Student: The target is a thioesterase domain-containing protein from Rhodobacterales: MENYFCKVYYEDTDAGGIVYYANYLKYIERARTETLGTVGLFQNKIKDQLNIIFVVRSIFAEYMKPAKLDDILEVTTNFIKLGMVSIVVEQEIFLKKTKIFGAKVKLGIIDLNGKPKKLPSTLRLKLEKLSKKSIKI

The starting minibinder is: GSSLSRAAIEIEVRFKFRDGGDPAEFAIVVDRNGKPRLASASSKARSERAVREAFRLAREVARVLR

A model of the two together, with the target as the first chain:
């Protein structure tokens, strides 16, 4: 399964031609959504069928180099920790072979009332496939 | 009727910017109502832009919670 690729468009950039800091968070969100889809996990169905939503509890983001109009960005997504009620995802953005952005995202697993909910074994098994895909040999 | 919002949660956002020499780092907490506040800053950068961008990022996180 391939990483998420996106192109930088005019709408993503400021007057100086570089990507707004906020848009990097959108790129990684889209990448997380696509990655979940590769193992059959769709957040609307998880909500409707299991009464579970994933919410961002914290983000650490590091901005290293700017991206510019027409750049092709590669986003990597690695589910590095599957806790009882939380998930930690490490994401990086590359321009060619240079890392330009890194993030560590902690997701909470909650019900629709905001109460922590234990990650069901059926979801855990599917999510483990994403961890193994990203683990170095 | 009342607004149906997602479960209100507090979110911690930390940003590290590597411009202007020394890295600038900001921790921002977005409260249950989506309001951001600066929790800490460890920057000597000329970073009014960086602070504005950090708050802009935190507000965007609050909006995307939908």
């Amino acid at each position: 399964m391939e990483n998420y690729f996106c192109k930088v468009y005019y709408e993503d950039t400021d007057a100086g031609g570089i990507v707004y800091y906020a848009n990097y968070l959108k790129y990684i969100e889209r990448a997380r959504t696509e990655t979940l889809g590769t193992v059959g996990l769709f957040q609307n169905k998880i909500k409707d069928q299991l009464n579970i939503i994933f919410v961002v509890r914290s983000i650490f983001a590091e901005y290293m180099k700017p991206a510019k109009l027409d750049d092709i960005l590669e986003v990597t997504t690695n589910f590095i920790k599957l806790g009882m009620v939380s998930i930690v995802v490490e994401q990086e953005i590359f321009l060619k072979k240079t890392k330009i952005f890194g993030a560590k995202v902690k997701l909470g697993i909650i019900d629709l009332n905001g109460k922590p909910k234990k990650l069901p074994s059926t979801l855990r098994l599917k999510l483990e496939k994403l961890s193994k895909k990203s683990i170095k040999i | 009727g009342s607004s149906l919002s997602r479960a209100a949660i507090e979110i911690e956002v930390r940003f590290k910017f590597r411009d202007g020499g020394d890295p600038a780092e900001f921790a921002i907490v977005v409260d249950r109502n989506g309001k951001p506040r600066l929790a800490s800053a460890s920057s000597k950068a000329r970073s009014e832009r960086a602070v504005r961008e950090a708050f802009r990022l935190a507000r965007e996180v609050a909006r995307v919670l939908r």

Tutor: Every structure and binding outcome here is computed, not measured.

Student: On the binder's first strand, E12 pairs with the backbone of target R57 and I59, and V13 grazes I59. K16 pairs with target A61 and Y63, lies against F60 and salt-bridges E62. Is E12D+V13T+K16D predicted to bind more strongly?

Tutor: No, it appears far weaker, with no reliable pose. Aspartate forms strands poorly, and D16 would face the negative target E62, though no mutation is isolated.

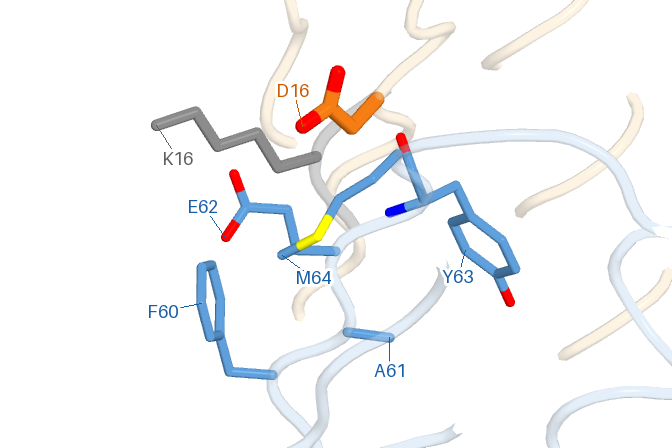
K16D, overlaid on the parent pose, near target F60, E62 and Y63, with old side chains gray, new ones orange and target residues blue. Dashes in these pictures mark polar contacts in a single prediction; the text counts only contacts that most of the models share.

Student: In the binder's helix, R56 rests on target Y20 and E60 on A22. Is R56A+E60R bad news for binding?

Tutor: Yes, the prediction is worse. A56 loses contact and R60 only skims target Y20 and A22, probably loosening the helix's hold.

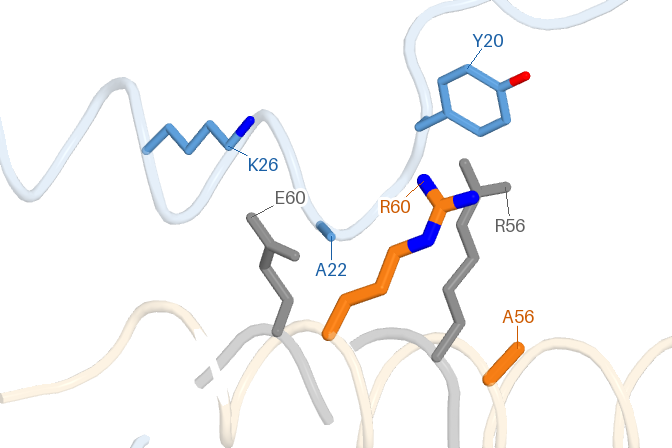
R56A and E60R near target Y20, A22 and K26.

Student: Binder V13 grazes target I59, E25 on the second strand grazes F60, and helix residue L57 sits against Y21, A22 and Y63. Evaluate V13L+E25Q+L57Q: better, worse or equivalent?

Tutor: A far worse binder in the model, which cannot place it confidently. Polar glutamine may suit that largely aromatic patch poorly, but the other mutations could contribute.

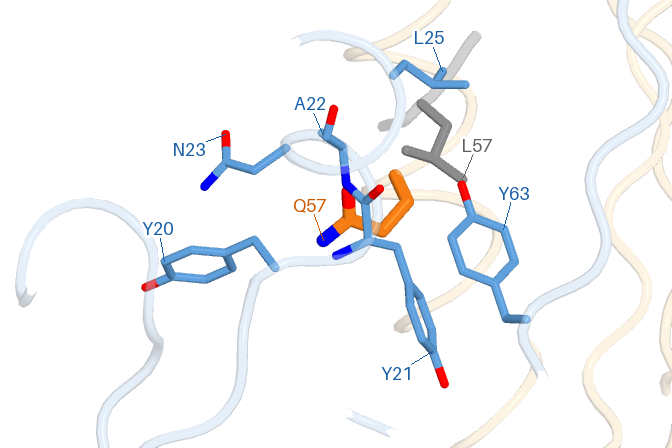
L57Q, overlaid on the parent pose, near target Y21, A22 and Y63.

Student: Binder V13 skims target I59. In the helix, V61 skims target L25 and I59, while V64 makes no lasting contact. Is V13I+V61I+V64I beneficial, detrimental or neutral?

Tutor: Beneficial, as predicted, so it becomes the parent sequence. I13 settles against target I59, I61 against A22 and L25, and I64 against A22, L25 and K26. Isoleucine adds a carbon while keeping valine's branching, plausibly filling small gaps.

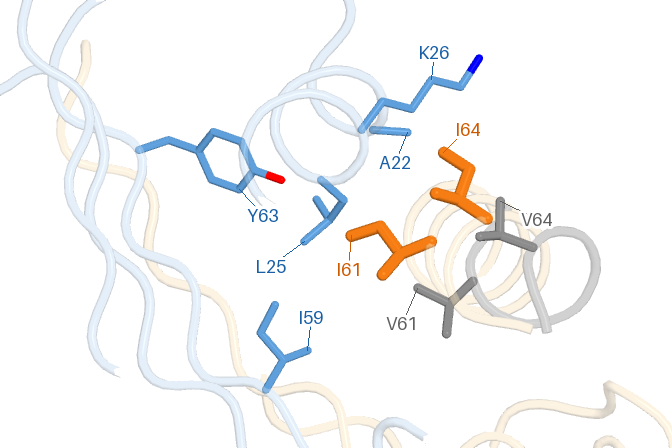
V61I and V64I near target A22, L25 and K26.

Student: Binder helix residue E53 now has no stable contact, and E60 rests on target A22. Is E53R+E60D better, worse or the same?

Tutor: Better in the prediction, and both mutations carry forward. D60 touches and hydrogen-bonds to target Y20, which binder L57 now also meets. The shorter acid may position its carboxylate better, although R53, still unengaged, could help indirectly.

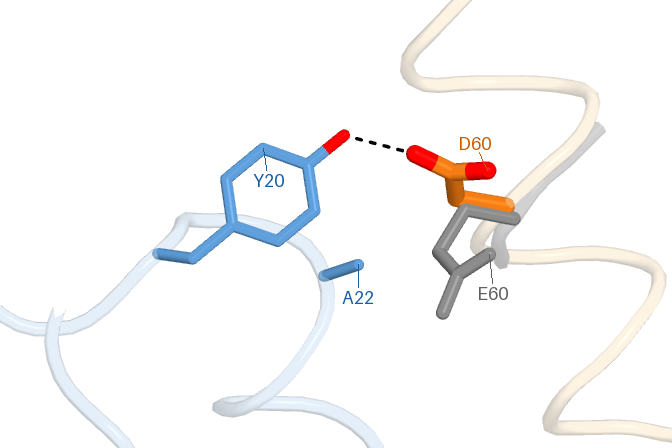
E60D near target Y20 and A22.

Student: Binder loop residue R6 lies on target V55, and E25 brushes F60. Is R6I+E25F expected to bind more strongly?

Tutor: No, it appears comparable, so the parent sequence stays. I6 meets target I53 instead, apparently an even trade, and F25 still only brushes F60.

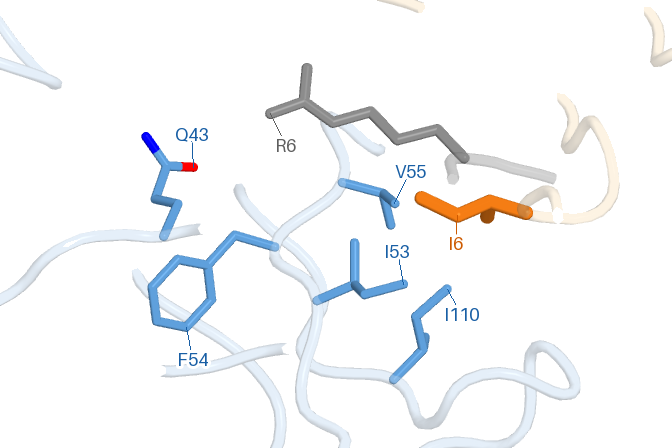
R6I near target I53, V55 and I110.

Student: Binder loop residue R18 salt-bridges target E62 and pairs with Y63's backbone, while R56 grazes Y20. Is R18T+R56L bad news?

Tutor: Neither good nor bad, by prediction, and it is not kept. T18 retains the backbone pairing and adds a hydrogen bond to target Y63's backbone, perhaps offsetting the lost salt bridge. L56 still just grazes Y20.

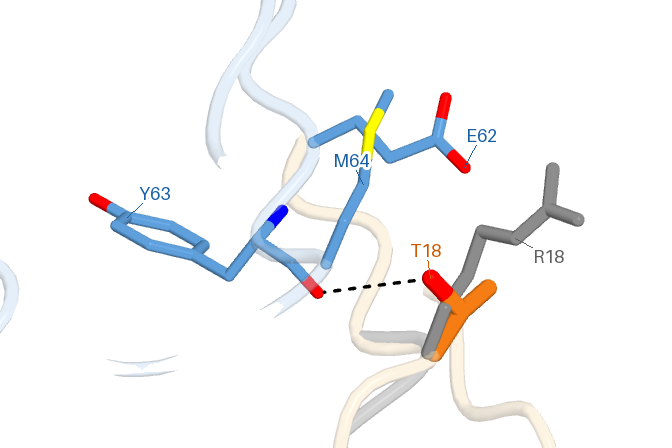
R18T near target E62, Y63 and M64.

Student: Binder I13 rests on target I59, R18 engages E62 and Y63, and L57 covers Y20, Y21 and A22. How does I13T+R18M+L57F rate?

Tutor: As a far worse binder, computationally. T13 nearly loses target I59, M18 swaps the salt bridge for packing on E62 and M64, and F57 keeps leucine's partners. Polar threonine may weaken a hydrophobic contact, or phenylalanine may crowd the helix.

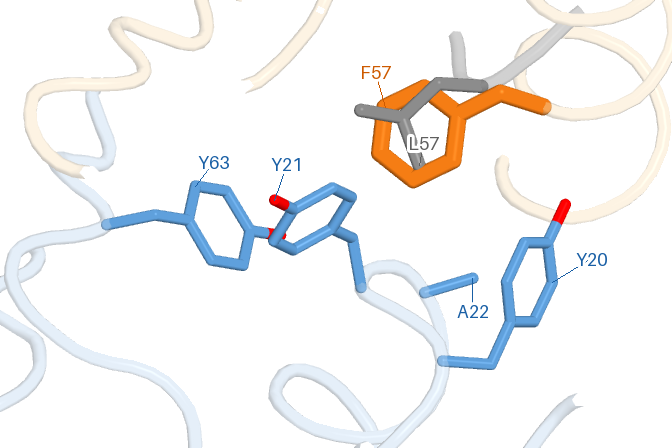
L57F near target Y20, Y21 and A22.

Student: At the end of the binder's helix, I64 contacts target A22, L25 and K26, and L65 contacts V56. Which label fits I64D+L65I?

Tutor: Neutral in the model, leaving the parent sequence unchanged. D64 salt-bridges target K26, possibly compensating for lost packing there and between binder I13 and target I59. I65 keeps V56.

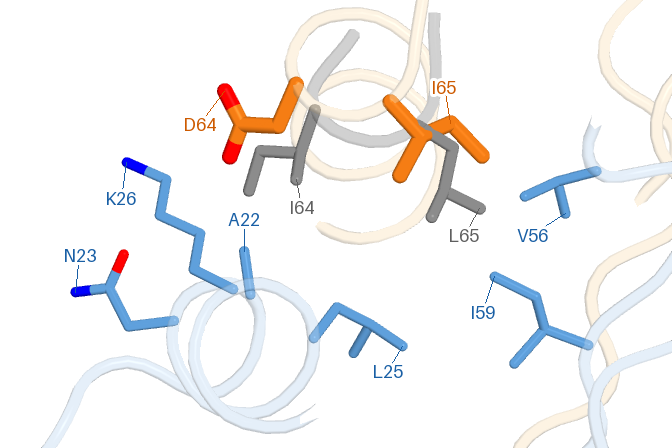
I64D and L65I near target L25, K26 and V56.

Student: Binder E12 pairs with target R57 and I59, strand residue F15 skims A61 and Y63, and R18 holds E62 and Y63. How does E12Y+F15V+R18K compare with the parent sequence?

Tutor: The prediction is about the same, so it is set aside. The pose shifts: Y12 pairs with target I59 and A61 and lies on F60, while binder E10 takes over R57 and I59. V15 meets target Y21 and Y63, and K18 disengages. Backbone bonds need no particular side chain, which may let the strand slide.

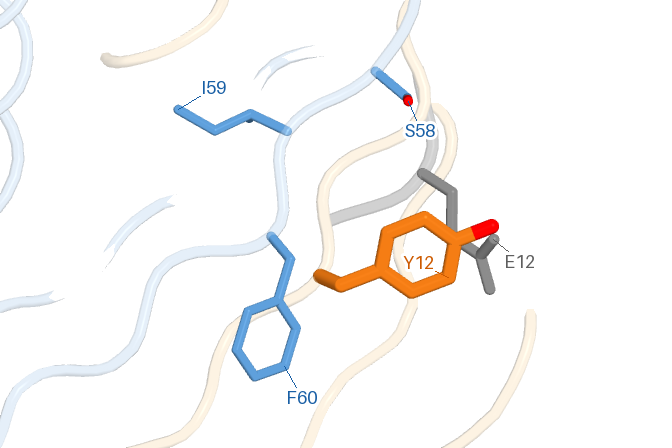
E12Y, with the old binder overlaid on the new pose, near target S58, I59 and F60.

Student: Binder loop residue I9 sits on target V55, and I61 on A22 and L25. Is I9D+I61W predicted to bind more strongly?

Tutor: No, it appears far weaker. D9 lets go of target V55. W61 additionally reaches target I59, A61, Y63 and F101, hydrogen-bonding to Y63, but binder I13 loses I59 and D60 loses its bond to Y20. The bulky ring may displace its neighbours.

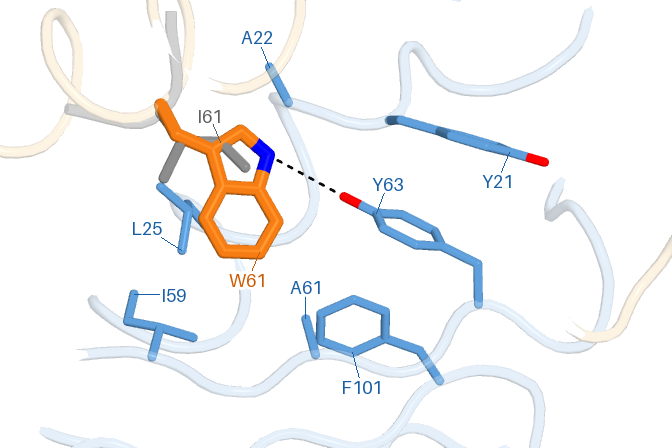
I61W near target L25, I59, Y63 and F101.

Student: Binder strand residue I11 brushes target V56 and R57, and I61 rests on A22 and L25. Is I11F+I61W bad news?

Tutor: Yes, the prediction is far worse. F11 lies against target R57 and W61 spreads onto I59, A61 and Y63, while binder I13 again loses I59. Tryptophan is the common suspect, though never tried alone. More contact need not mean a better fit.

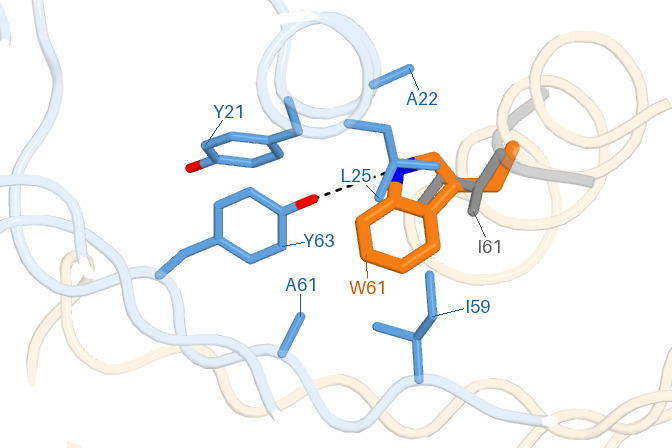
I61W near target L25, I59, A61 and Y63.

Student: Binder F15 skims target A61 and Y63, and D60 hydrogen-bonds to Y20. Evaluate F15H+D60E: better, worse or equivalent?

Tutor: A far worse predicted binder. H15 only skims target Y63, E60 loses the Y20 bond, and the strand shifts, pulling binder I9 and I13 off target V55 and I59. This fits a preference for aspartate, though polar histidine may share the blame.

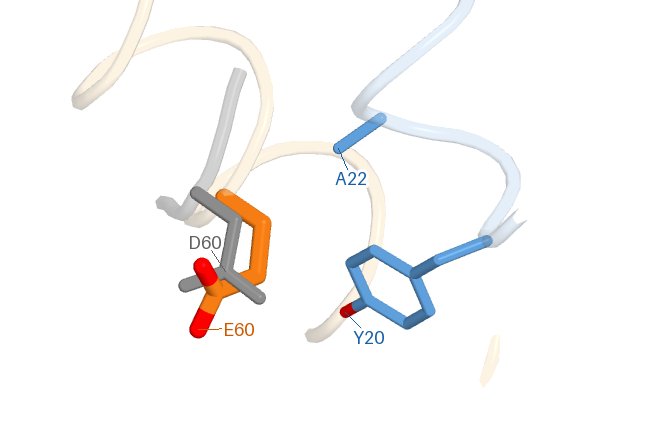
D60E near target Y20 and A22.

Student: Binder F15 lightly touches target A61 and Y63, and helix residue V51 has no settled contact. Is F15L+V51I beneficial, detrimental or neutral?

Tutor: Beneficial in the model, making it the parent sequence. L15 touches just as lightly and I51 stays unengaged, though binder K16 regains its salt bridge to target E62. The contacts explain little; packing within the binder may improve.

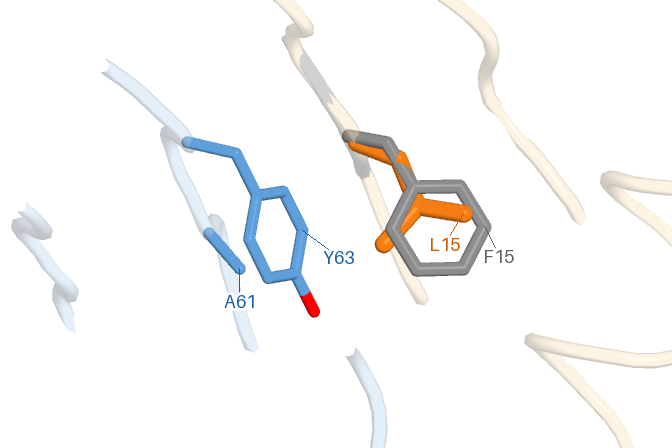
F15L near target A61 and Y63.

Student: Binder loop residue A7 grazes target I110 and G114, and L57 covers Y20, Y21 and A22. Is A7F+L57V better, worse or the same?

Tutor: The same, by prediction, and it is not adopted. F7 meets target I53 and I110, and binder R53 hydrogen-bonds to Y21. However, V57 loses A22 and binder D19 leaves target M64, so gains and losses may cancel.

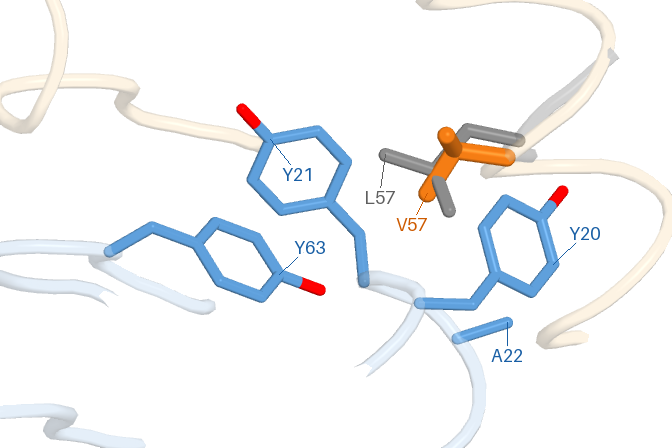
L57V near target Y20, Y21 and A22.

Student: Binder A7 sits at the edge of target I110 and G114, and loop residue K44 makes no lasting contact. Is A7F+K44A expected to bind more strongly?

Tutor: No, it appears comparable, and the parent sequence stands. Neither new residue holds the target, suggesting that F7's earlier packing is unreliable.

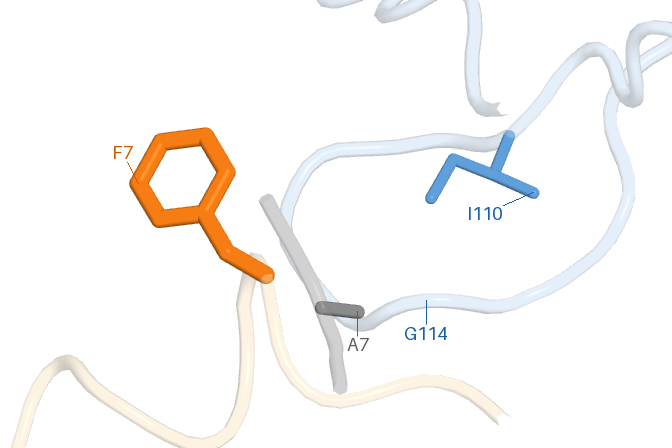
A7F near target I110 and G114.

Student: Binder A7 brushes target I110 and G114, while loop residue P23 has no stable contact. Is A7F+P23V bad news?

Tutor: Neither good nor bad in the model, so it is dropped. F7 and V23 both stay unengaged, which probably explains the tie.

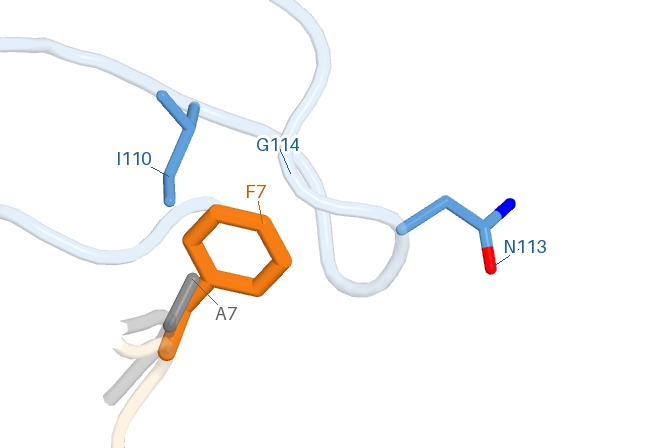
A7F near target I110, N113 and G114.

Student: Which candidate is best overall?

Tutor: The one carrying V13I+F15L+V51I+E53R+E60D+V61I+V64I, predicted to be far better than the start, with a confident interface: GSSLSRAAIEIEIRLKFRDGGDPAEFAIVVDRNGKPRLASASSKARSERAIRRAFRLARDIARILR

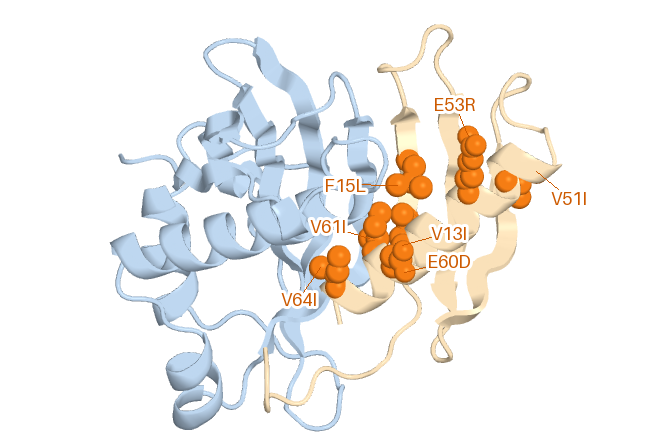
The final complex, with the target pale blue, the binder pale orange and side chains that differ from the start as orange spheres.

Student: What does this target want from a binder?

Tutor: The predictions favor a strand that pairs through binder positions 12, 14, 16 and 18 with target R57, I59, A61 and Y63, with K16 facing target E62. Hydrophobic side chains flank it: I9 on target V55, I13 on I59, and F17 on Y21 and Y63.

On the helix, they favor medium aliphatic residues at 57 and 61 against target Y20 to L25, and a short acid at 60 for Y20. Position 64 accepts isoleucine for packing or aspartate for target K26. Binder L15 and I51 accompany a gain despite little direct contact, while R18's salt bridge seems replaceable and hydrophobic additions at 6, 7 and 25 bring no evident benefit.

The predictions disfavor tryptophan at 61, acids at 9 or 16, threonine at 13, histidine at 15, glutamine or phenylalanine at 57, and longer side chains at 60, although each is seen only alongside other mutations.